The target was an anti-sigma-factor antagonist from Thioalkalivibrio. Its site was a largely helical surface, with a nonpolar middle and charged residues around the rim.

Target sequence: MADARLHATPEGLALSGTLTFATVPGLESRIRALLAGLPARTRVDLGEVTRIDSAGVALLVTLWRRVHEQGGELGFHSIPQGLVPLVELYDLQSVIADSVPAGQTDAA

Starting minibinder, 64 residues long: QLSEDEAQRKFERFFDRIINRLEKDIEGLSPKRRKKKIEDTFDDLLKIALAIADGDDEELAKFA

This is the structural model for those sequences.
């Protein structure tokens, strides 16, 4: 059974489960209800996302855009491996890859 | 009324068509205009997904 959950966190929100066509409409509705309460610098944690498809990508891009439209900044964290190829395929690095999850930071 | 599988396949057809068009539309654009076009396109794709899920054929026709 496809399942997705959304939790508000002090830094923004966390998504878990599947971000797919089946789950995205419900997630979008809940995100819209939380949008005005998000911090100016919002972190979206994807660490418990187990699957993502093209509808999930559309949700994430739109969430990023909506936060920026209200004057905030949004960063995605713990980007799931299933998202990496989609970011590259659709040239979304400037929107989604605020923090690269593949491997460790190179600066250290 | 579409089953969940049929609705997902319908979304995937819209997605493929719109992404192919996006790839052509962004050729030669400045980085700023390219980014905006990508953002607008994925915003449209979310609207399409919601319209398909709701059975809102009038809304969906805007993206035909």
């Amino acid at each position: 059974m496809a399942d997705a959950r959304l939790h508000a966190t002090p830094e923004g929100l966390a998504l878990s489960g599947t971000l797919t066509f089946a789950t995205v409409p419900g997630l979008e509705s809940r995100i819209r209800a939380l949008l005005a309460g998000l911090p100016a610098r919002t972190r979206v944690d994807l660490g418990e996302v187990t699957r993502i498809d093209s509808a999930g990508v559309a949700l994430l891009v739109t969430l990023w855009r909506r936060v920026h439209e209200q004057g905030g900044e949004l960063g995605f964290h713990s980007i799931p491996q299933g998202l990496v190829p989609l970011v590259e395929l659709y040239d979304l690095q400037s929107v989604i890859a605020d923090s690269v999850p593949a491997g460790q930071t190179d600066a250290a | 009324q579409l089953s969940e599988d049929e609705a997902q396949r319908k979304f995937e057809r819209f997605f493929d068509r719109i992404i192919n068009r996006l790839e052509k539309d962004i050729e030669g654009l400045s980085p700023k205009r390219r980014k905006k076009k990508i953002e607008d396109t994925f915003d449209d794709l979310l609207k399409i997904a919601l319209a398909i899920a709701d059975g809102d054929d009038e809304e969906l026709a805007k993206f035909a």

The binder's first helix lay against target Phe21, Ser54 and Tyr90, while its second crossed Val57, Ala58 and Val61 and passed Arg65. All structures and binding effects described here came from computation, not from laboratory measurement. At each step, substitutions were made in the best design so far, the incumbent.

## Step 1: F42Y, A49Y and L50N

We begin with three substitutions in the second helix. Binder Phe42 had touched target Val57, Ala58, Val61, Tyr90 and Leu92, Ala49 had met Phe21, and Leu50 had met Pro25 and Glu28. For predicted binding, the combination was highly detrimental, and it was dropped. The binder could no longer be placed reliably. Added polarity or crowding may have been responsible, but no single substitution could be blamed.

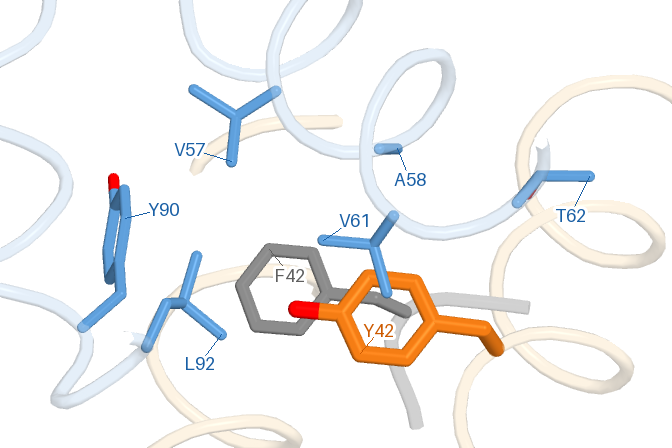
F42Y, with the old side chain gray, the new one orange, and target residues including Val57, Val61 and Tyr90 blue. The close-ups each come from a single predicted structure, whose polar contacts are dashed; some don't hold up in repeat predictions, and the text doesn't count them.

## Step 2: K36E

Binder Lys36 had sat near target Arg65, positive beside positive. Relative to the incumbent, K36E made a roughly equivalent binder in the model, so lysine stayed. Glu36 found no lasting partner, though binder Glu39 gained a backbone hydrogen bond to Arg65. The repulsion had apparently cost little.

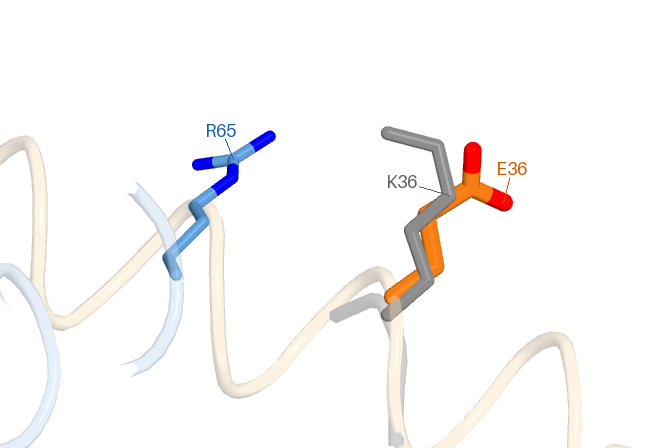
K36E beside target Arg65.

## Step 3: D43E

Binder Asp43 had only grazed target Thr62 and Arg65. Carrying D43E, the binder was improved in predicted binding and became the incumbent. Glu43 formed a salt bridge with Arg65, and binder Glu39 picked up target Val95. The extra methylene probably gave the acid enough reach to outweigh a new approach to target Glu69, also negative.

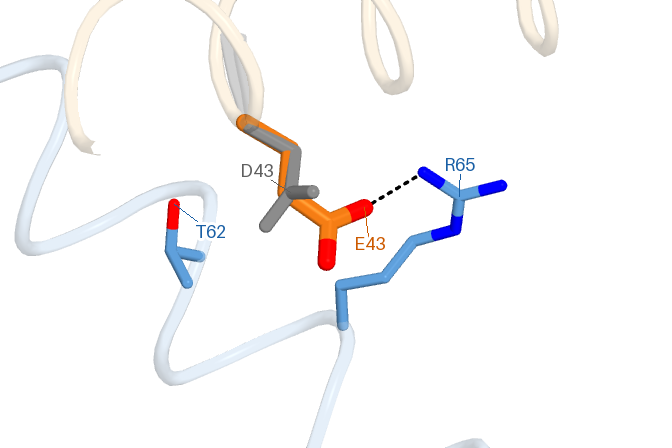
D43E with target Thr62 and Arg65.

## Step 4: I38K

Binder Ile38 had rested against target Leu92. The computed binding call for I38K was essentially no change, and the incumbent stood. Lys38 made a salt bridge to target Asp91 and a hydrogen bond to its backbone, but binder Arg34 lost its own bridge there, and Glu39 left target Val95. Gains and losses seemingly cancelled.

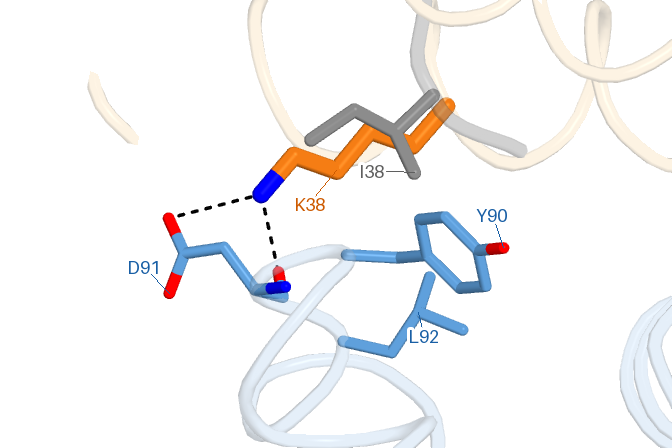
I38K near target Tyr90, Asp91 and Leu92.

## Step 5: F42L

Here binder Phe42 changed alone, on its patch of target Val57, Ala58, Val61, Tyr90 and Leu92. Modelling F42L suggested far poorer binding, and the ring was kept. Leucine no longer reached Val57 or Ala58, and binder Glu39 lost its salt bridge to target Arg65. Being nonpolar was apparently insufficient without the size to span the patch.

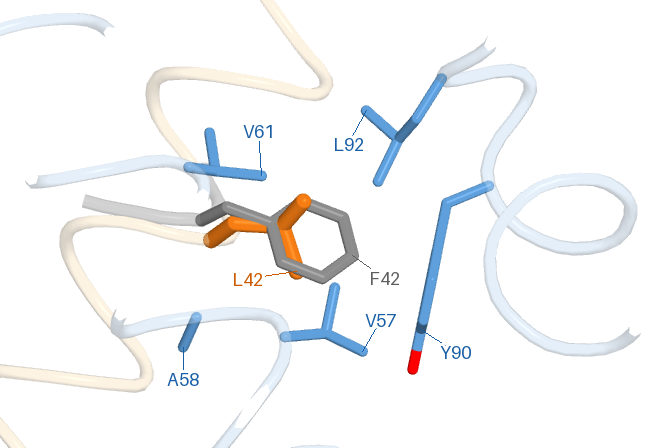
F42L among target Val57, Ala58, Val61, Tyr90 and Leu92.

## Step 6: A49V

Binder Ala49 had contacted target Phe21. For binding to the target, A49V was predicted to be about neutral, and it was not adopted. Valine kept Phe21 and added target Val24, Pro25 and Ala55. There seemed to be room for it, but the extra contacts brought no clear benefit.

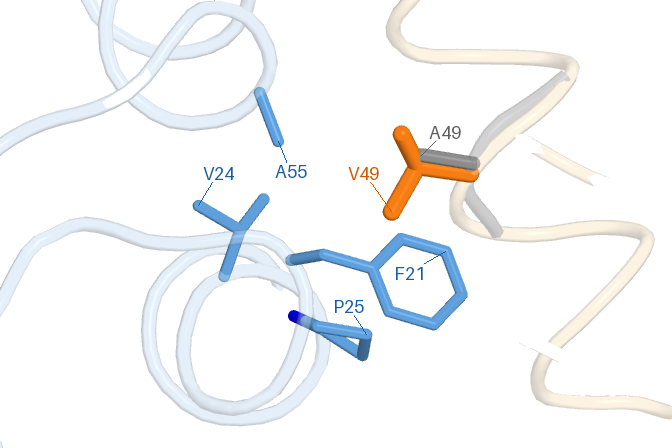
A49V with target Phe21, Val24, Pro25 and Ala55.

## Step 7: E43K

Binder Glu43 had bridged to target Arg65 while lying near Glu69. Reversing its charge with E43K made a much poorer predicted binder than the incumbent, so glutamate remained. Lysine paired with Glu69 instead, and several contacts shifted elsewhere. Taken with the aspartate result, this suggested that Arg65 was the more valuable partner.

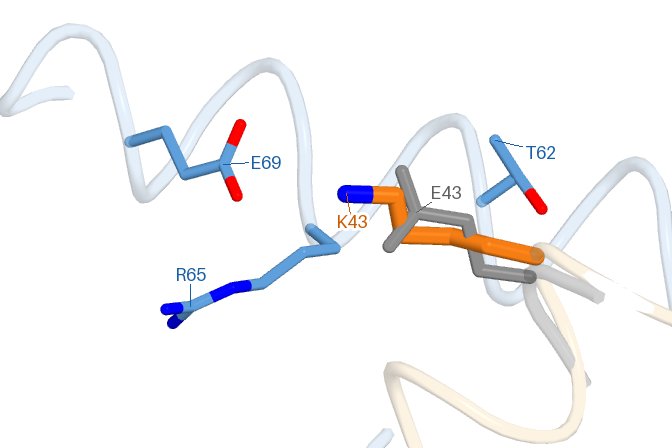
E43K with target Thr62, Arg65 and Glu69.

## Step 8: L46M

One helical turn along, binder Leu46 had nestled against target Ala58, Leu59 and Thr62. Carrying L46M, the binder was impaired in modelled binding and was set aside. Methionine kept those neighbours and also reached target Val24 and Glu28, so the contacts did not explain the loss. Perhaps the branched, less flexible leucine fitted better.

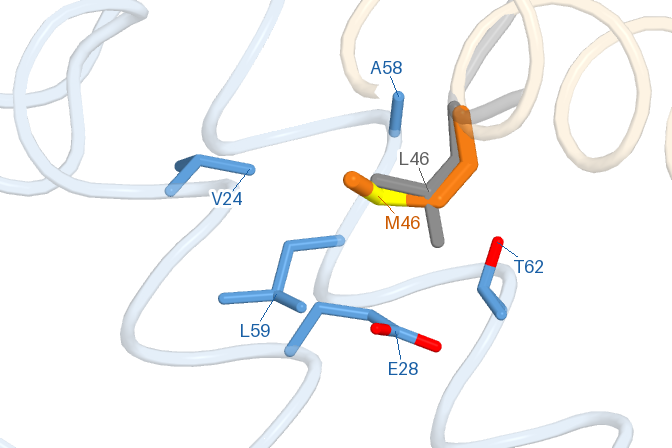
L46M among target Val24, Glu28, Ala58, Leu59 and Thr62.

## Step 9: F11K, I19V and R34N

In the binder's first helix, Phe11 had touched target Phe21 and Ala55, and Ile19 had touched Tyr90. In the second, Arg34 had paired with target Asp91. The predicted binding call for these three substitutions was a heavy loss, and none was kept. No dependable arrangement of the complex emerged. Putting lysine against a nonpolar surface was a plausible cause, though it was not isolated.

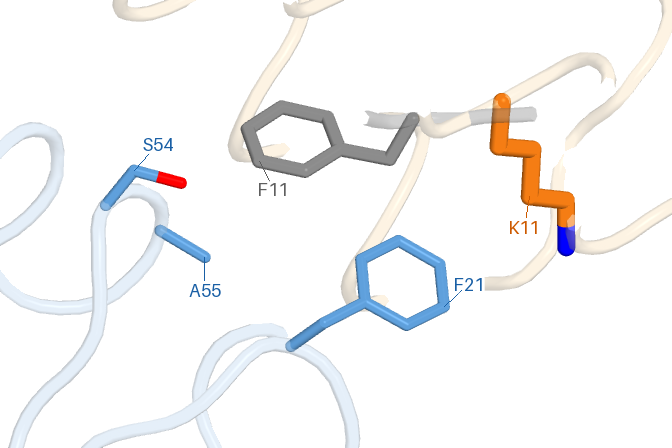
F11K, overlaid on the earlier design's pose, with target Phe21, Ser54 and Ala55.

## Step 10: I19M

Binder Ile19, the neighbour of target Tyr90, now changed by itself. Modelling I19M suggested better binding, and this design became the incumbent. Met19 touched the same tyrosine, so no new partner accounted for the gain. Its flexible, sulfur-containing side chain may have settled more comfortably against the aromatic ring.

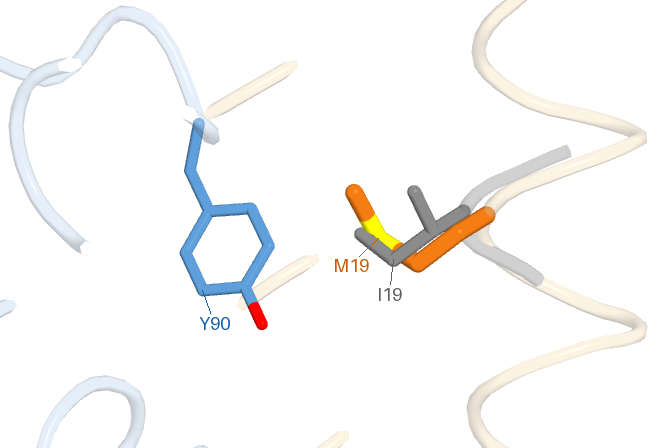
I19M beside target Tyr90.

## Step 11: I52Q

Late in the second helix, binder Ile52 had leaned on target Phe21. For computed binding, I52Q was detrimental, and isoleucine stayed. Glutamine still touched Phe21, and binder Gln8 gained a hydrogen bond to target Asp53. A polar amide was probably a poorer cover for that ring.

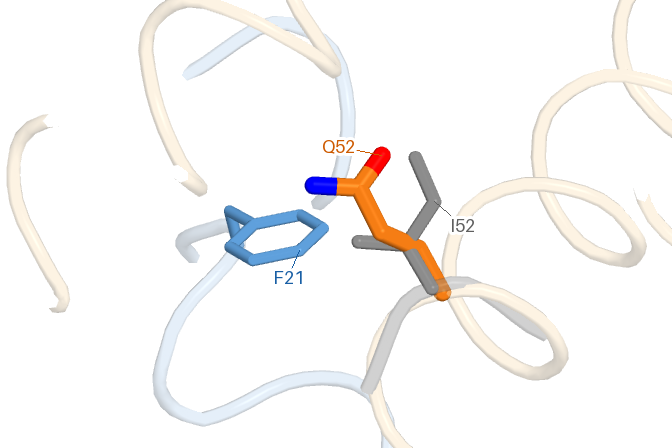
I52Q next to target Phe21.

## Step 12: I52F

The same isoleucine, against target Phe21, was then exchanged for an aromatic residue. Relative to the incumbent, I52F made a poorer binder in the prediction and was discarded. The Phe21 contact survived, but binder Ile38 lost target Leu92, and binder Glu12 came near the like-charged target Asp53. Position 52 seemed to depend on shape as well as nonpolar character.

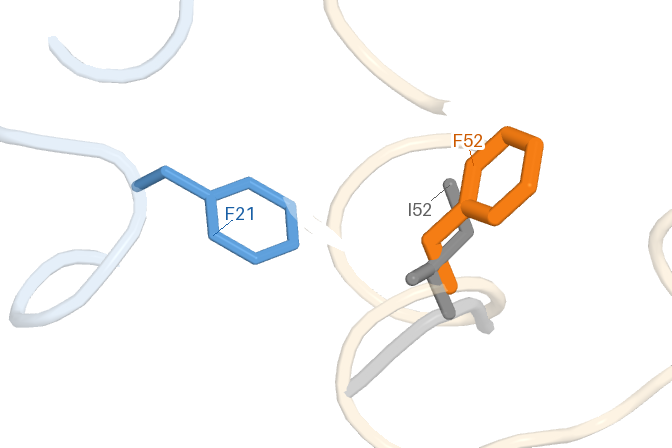
I52F next to target Phe21.

## Step 13: R34N, E39M and D40E

All three original residues had made salt bridges: binder Arg34 to target Asp91, and binder Glu39 and Asp40 to target Arg65. Glu39 had also touched target Trp64 and Val95. With these substitutions, the binder was impaired in predicted binding, and the incumbent stood. Met39 added target Val61, but all three bridges vanished, even though position 40 remained acidic. The added packing probably could not repay that loss.

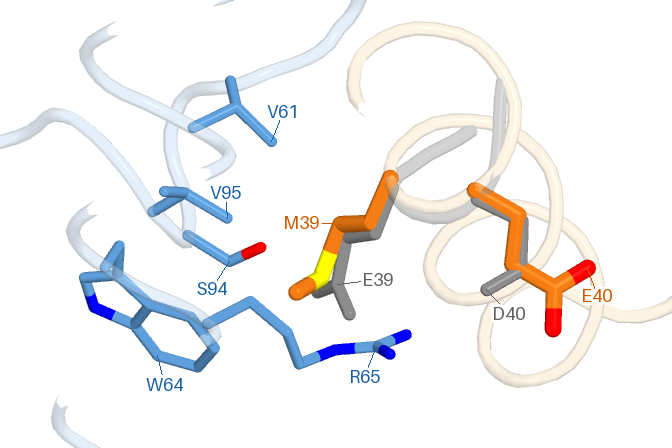
E39M and D40E with target Val61, Trp64, Arg65, Ser94 and Val95.

## Step 14: A7I, I38W and L46H

Binder Ala7 had met target Phe21, Ile38 had lain against Asp91 and Leu92, and Leu46 had covered Ala58, Leu59 and Thr62. The modelled binding call for the trio was a large loss, and it went no further. The binder's placement became too uncertain to read contacts. Added bulk at 7 or 38, or a polar ring at 46, could each have contributed.

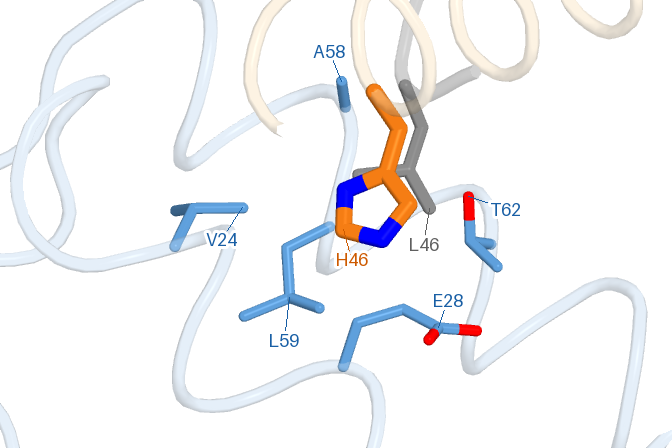
L46H among target Val24, Glu28, Ala58, Leu59 and Thr62.

## Step 15: E4Q, K35Q and F42W

Binder Glu4 had just brushed target Ala22, Lys35 had touched target Ser94, and Phe42 had occupied the central patch. Modelling the three substitutions suggested better binding, and all entered the incumbent. Gln4 settled against Ala22, Gln35 hydrogen-bonded to Ser94, and Trp42 kept the old ring's partners while adding target Ser54, although binder Ile38 lost target Leu92. The larger ring may have filled the patch more fully, but the credit belonged to the set.

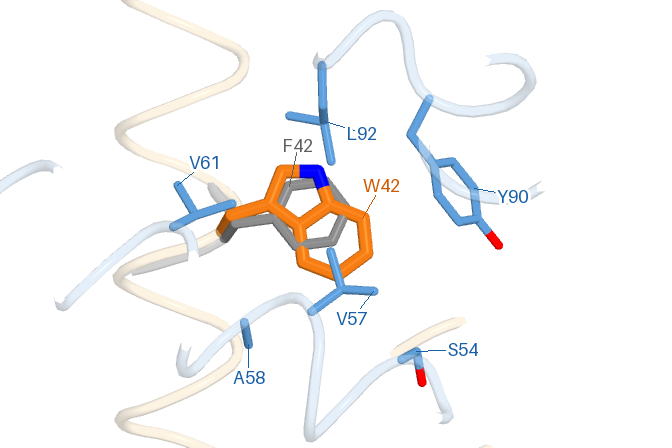
F42W among target Ser54, Val57, Ala58, Val61, Tyr90 and Leu92.

## Step 16: Q8E, Q35H and W42L

Binder Gln8 had touched target Phe21, Gln35 had bonded to Ser94, and Trp42 had spanned the centre. For predicted binding, this combination was strongly detrimental, and it was rejected. Glu8 retained Phe21, and His35 switched to target Asp91, while Leu42 lost target Ser54, Ala58 and Tyr90. Given its earlier result alone, leucine was the likeliest cause.

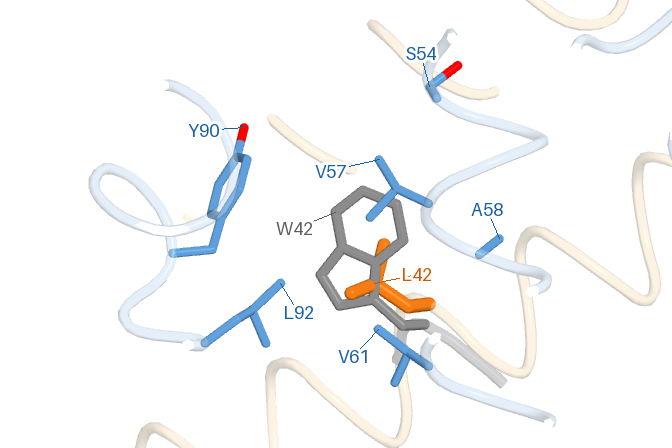
W42L with target Ser54, Val57, Ala58, Val61, Tyr90 and Leu92.

## Step 17: L45F

Binder Leu45 had made only glancing contact with target Ala58. Compared with the incumbent, L45F made a poorer modelled binder, so leucine was retained. The ring scarcely touched Ala58 either, but the first helix's contacts changed: binder Gln8 and Phe11 engaged target Ser54 while releasing Phe21 and Ala55, respectively, and Gln4 left target Ala22. The added bulk may have disturbed how the binder's helices fitted together.

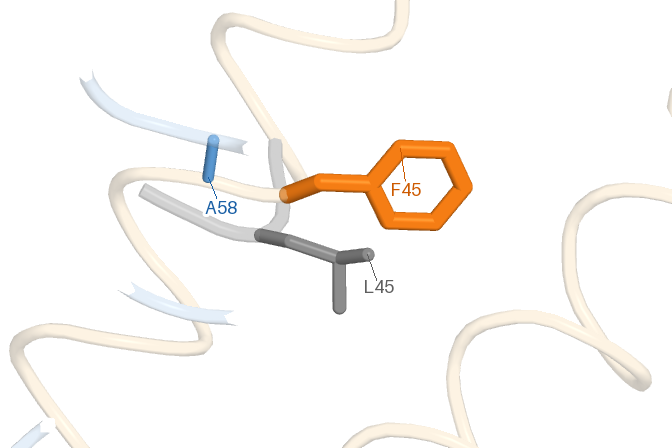
L45F near target Ala58.

## Step 18: Q35R, W42F and L50P

Binder Gln35 had bonded to target Ser94, Trp42 had covered the central patch, and Leu50 had touched target Pro25 and Glu28. Carrying these substitutions, the binder was severely impaired in predicted binding, and the incumbent remained. The model offered no trustworthy placement. Phenylalanine had served at 42 before, so suspicion fell on proline, which tends to break helices, though it was never tested alone.

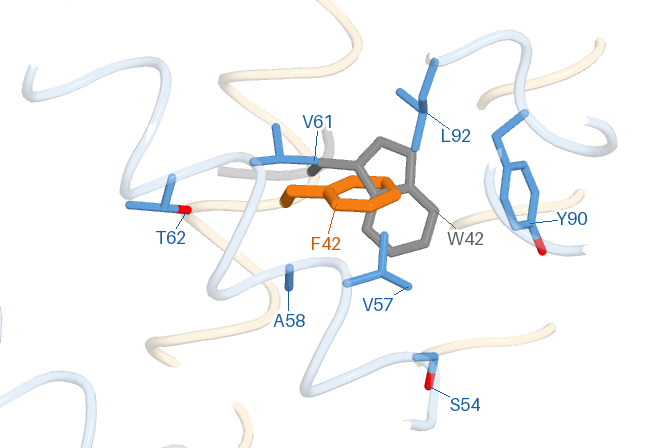
W42F among target residues including Ser54, Val61, Thr62 and Tyr90.

## The resulting design

The best design came from step 15 and carried E4Q, I19M, K35Q, F42W and D43E. Its predicted binding was far better than that of the starting design, and its interface was modelled with confidence.

Final sequence: QLSQDEAQRKFERFFDRIMNRLEKDIEGLSPKRRQKKIEDTWEDLLKIALAIADGDDEELAKFA

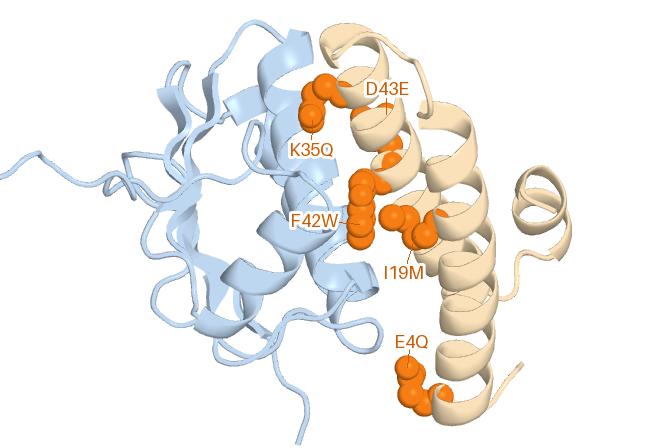
The whole final complex, with the target pale blue, the binder pale orange and the side chains that differ from the start as orange spheres.

So what did this target want? At the centre, the predictions favored a large aromatic residue at binder position 42, with tryptophan in the best design, and leucine at 46. Over target Tyr90, they preferred methionine to isoleucine at 19, alongside the untested binder Phe15. Around target Phe21, they favored isoleucine at 52 and accepted alanine or valine at 49. Binder Phe11 and Leu50 also supplied nonpolar contacts, but were changed only in combinations.

At the rim, the predictions favored acids facing target Arg65, most clearly glutamate at 43. Evidence from grouped substitutions also supported binder Glu39 and Asp40 there, Arg34 opposite target Asp91, and glutamines at 4 and 35. The changes to avoid, by these predictions, were shrinking 42 to leucine, placing a positive charge at 43, using methionine at 46, enlarging 45, making 52 polar or aromatic and, less certainly, putting proline into the second helix.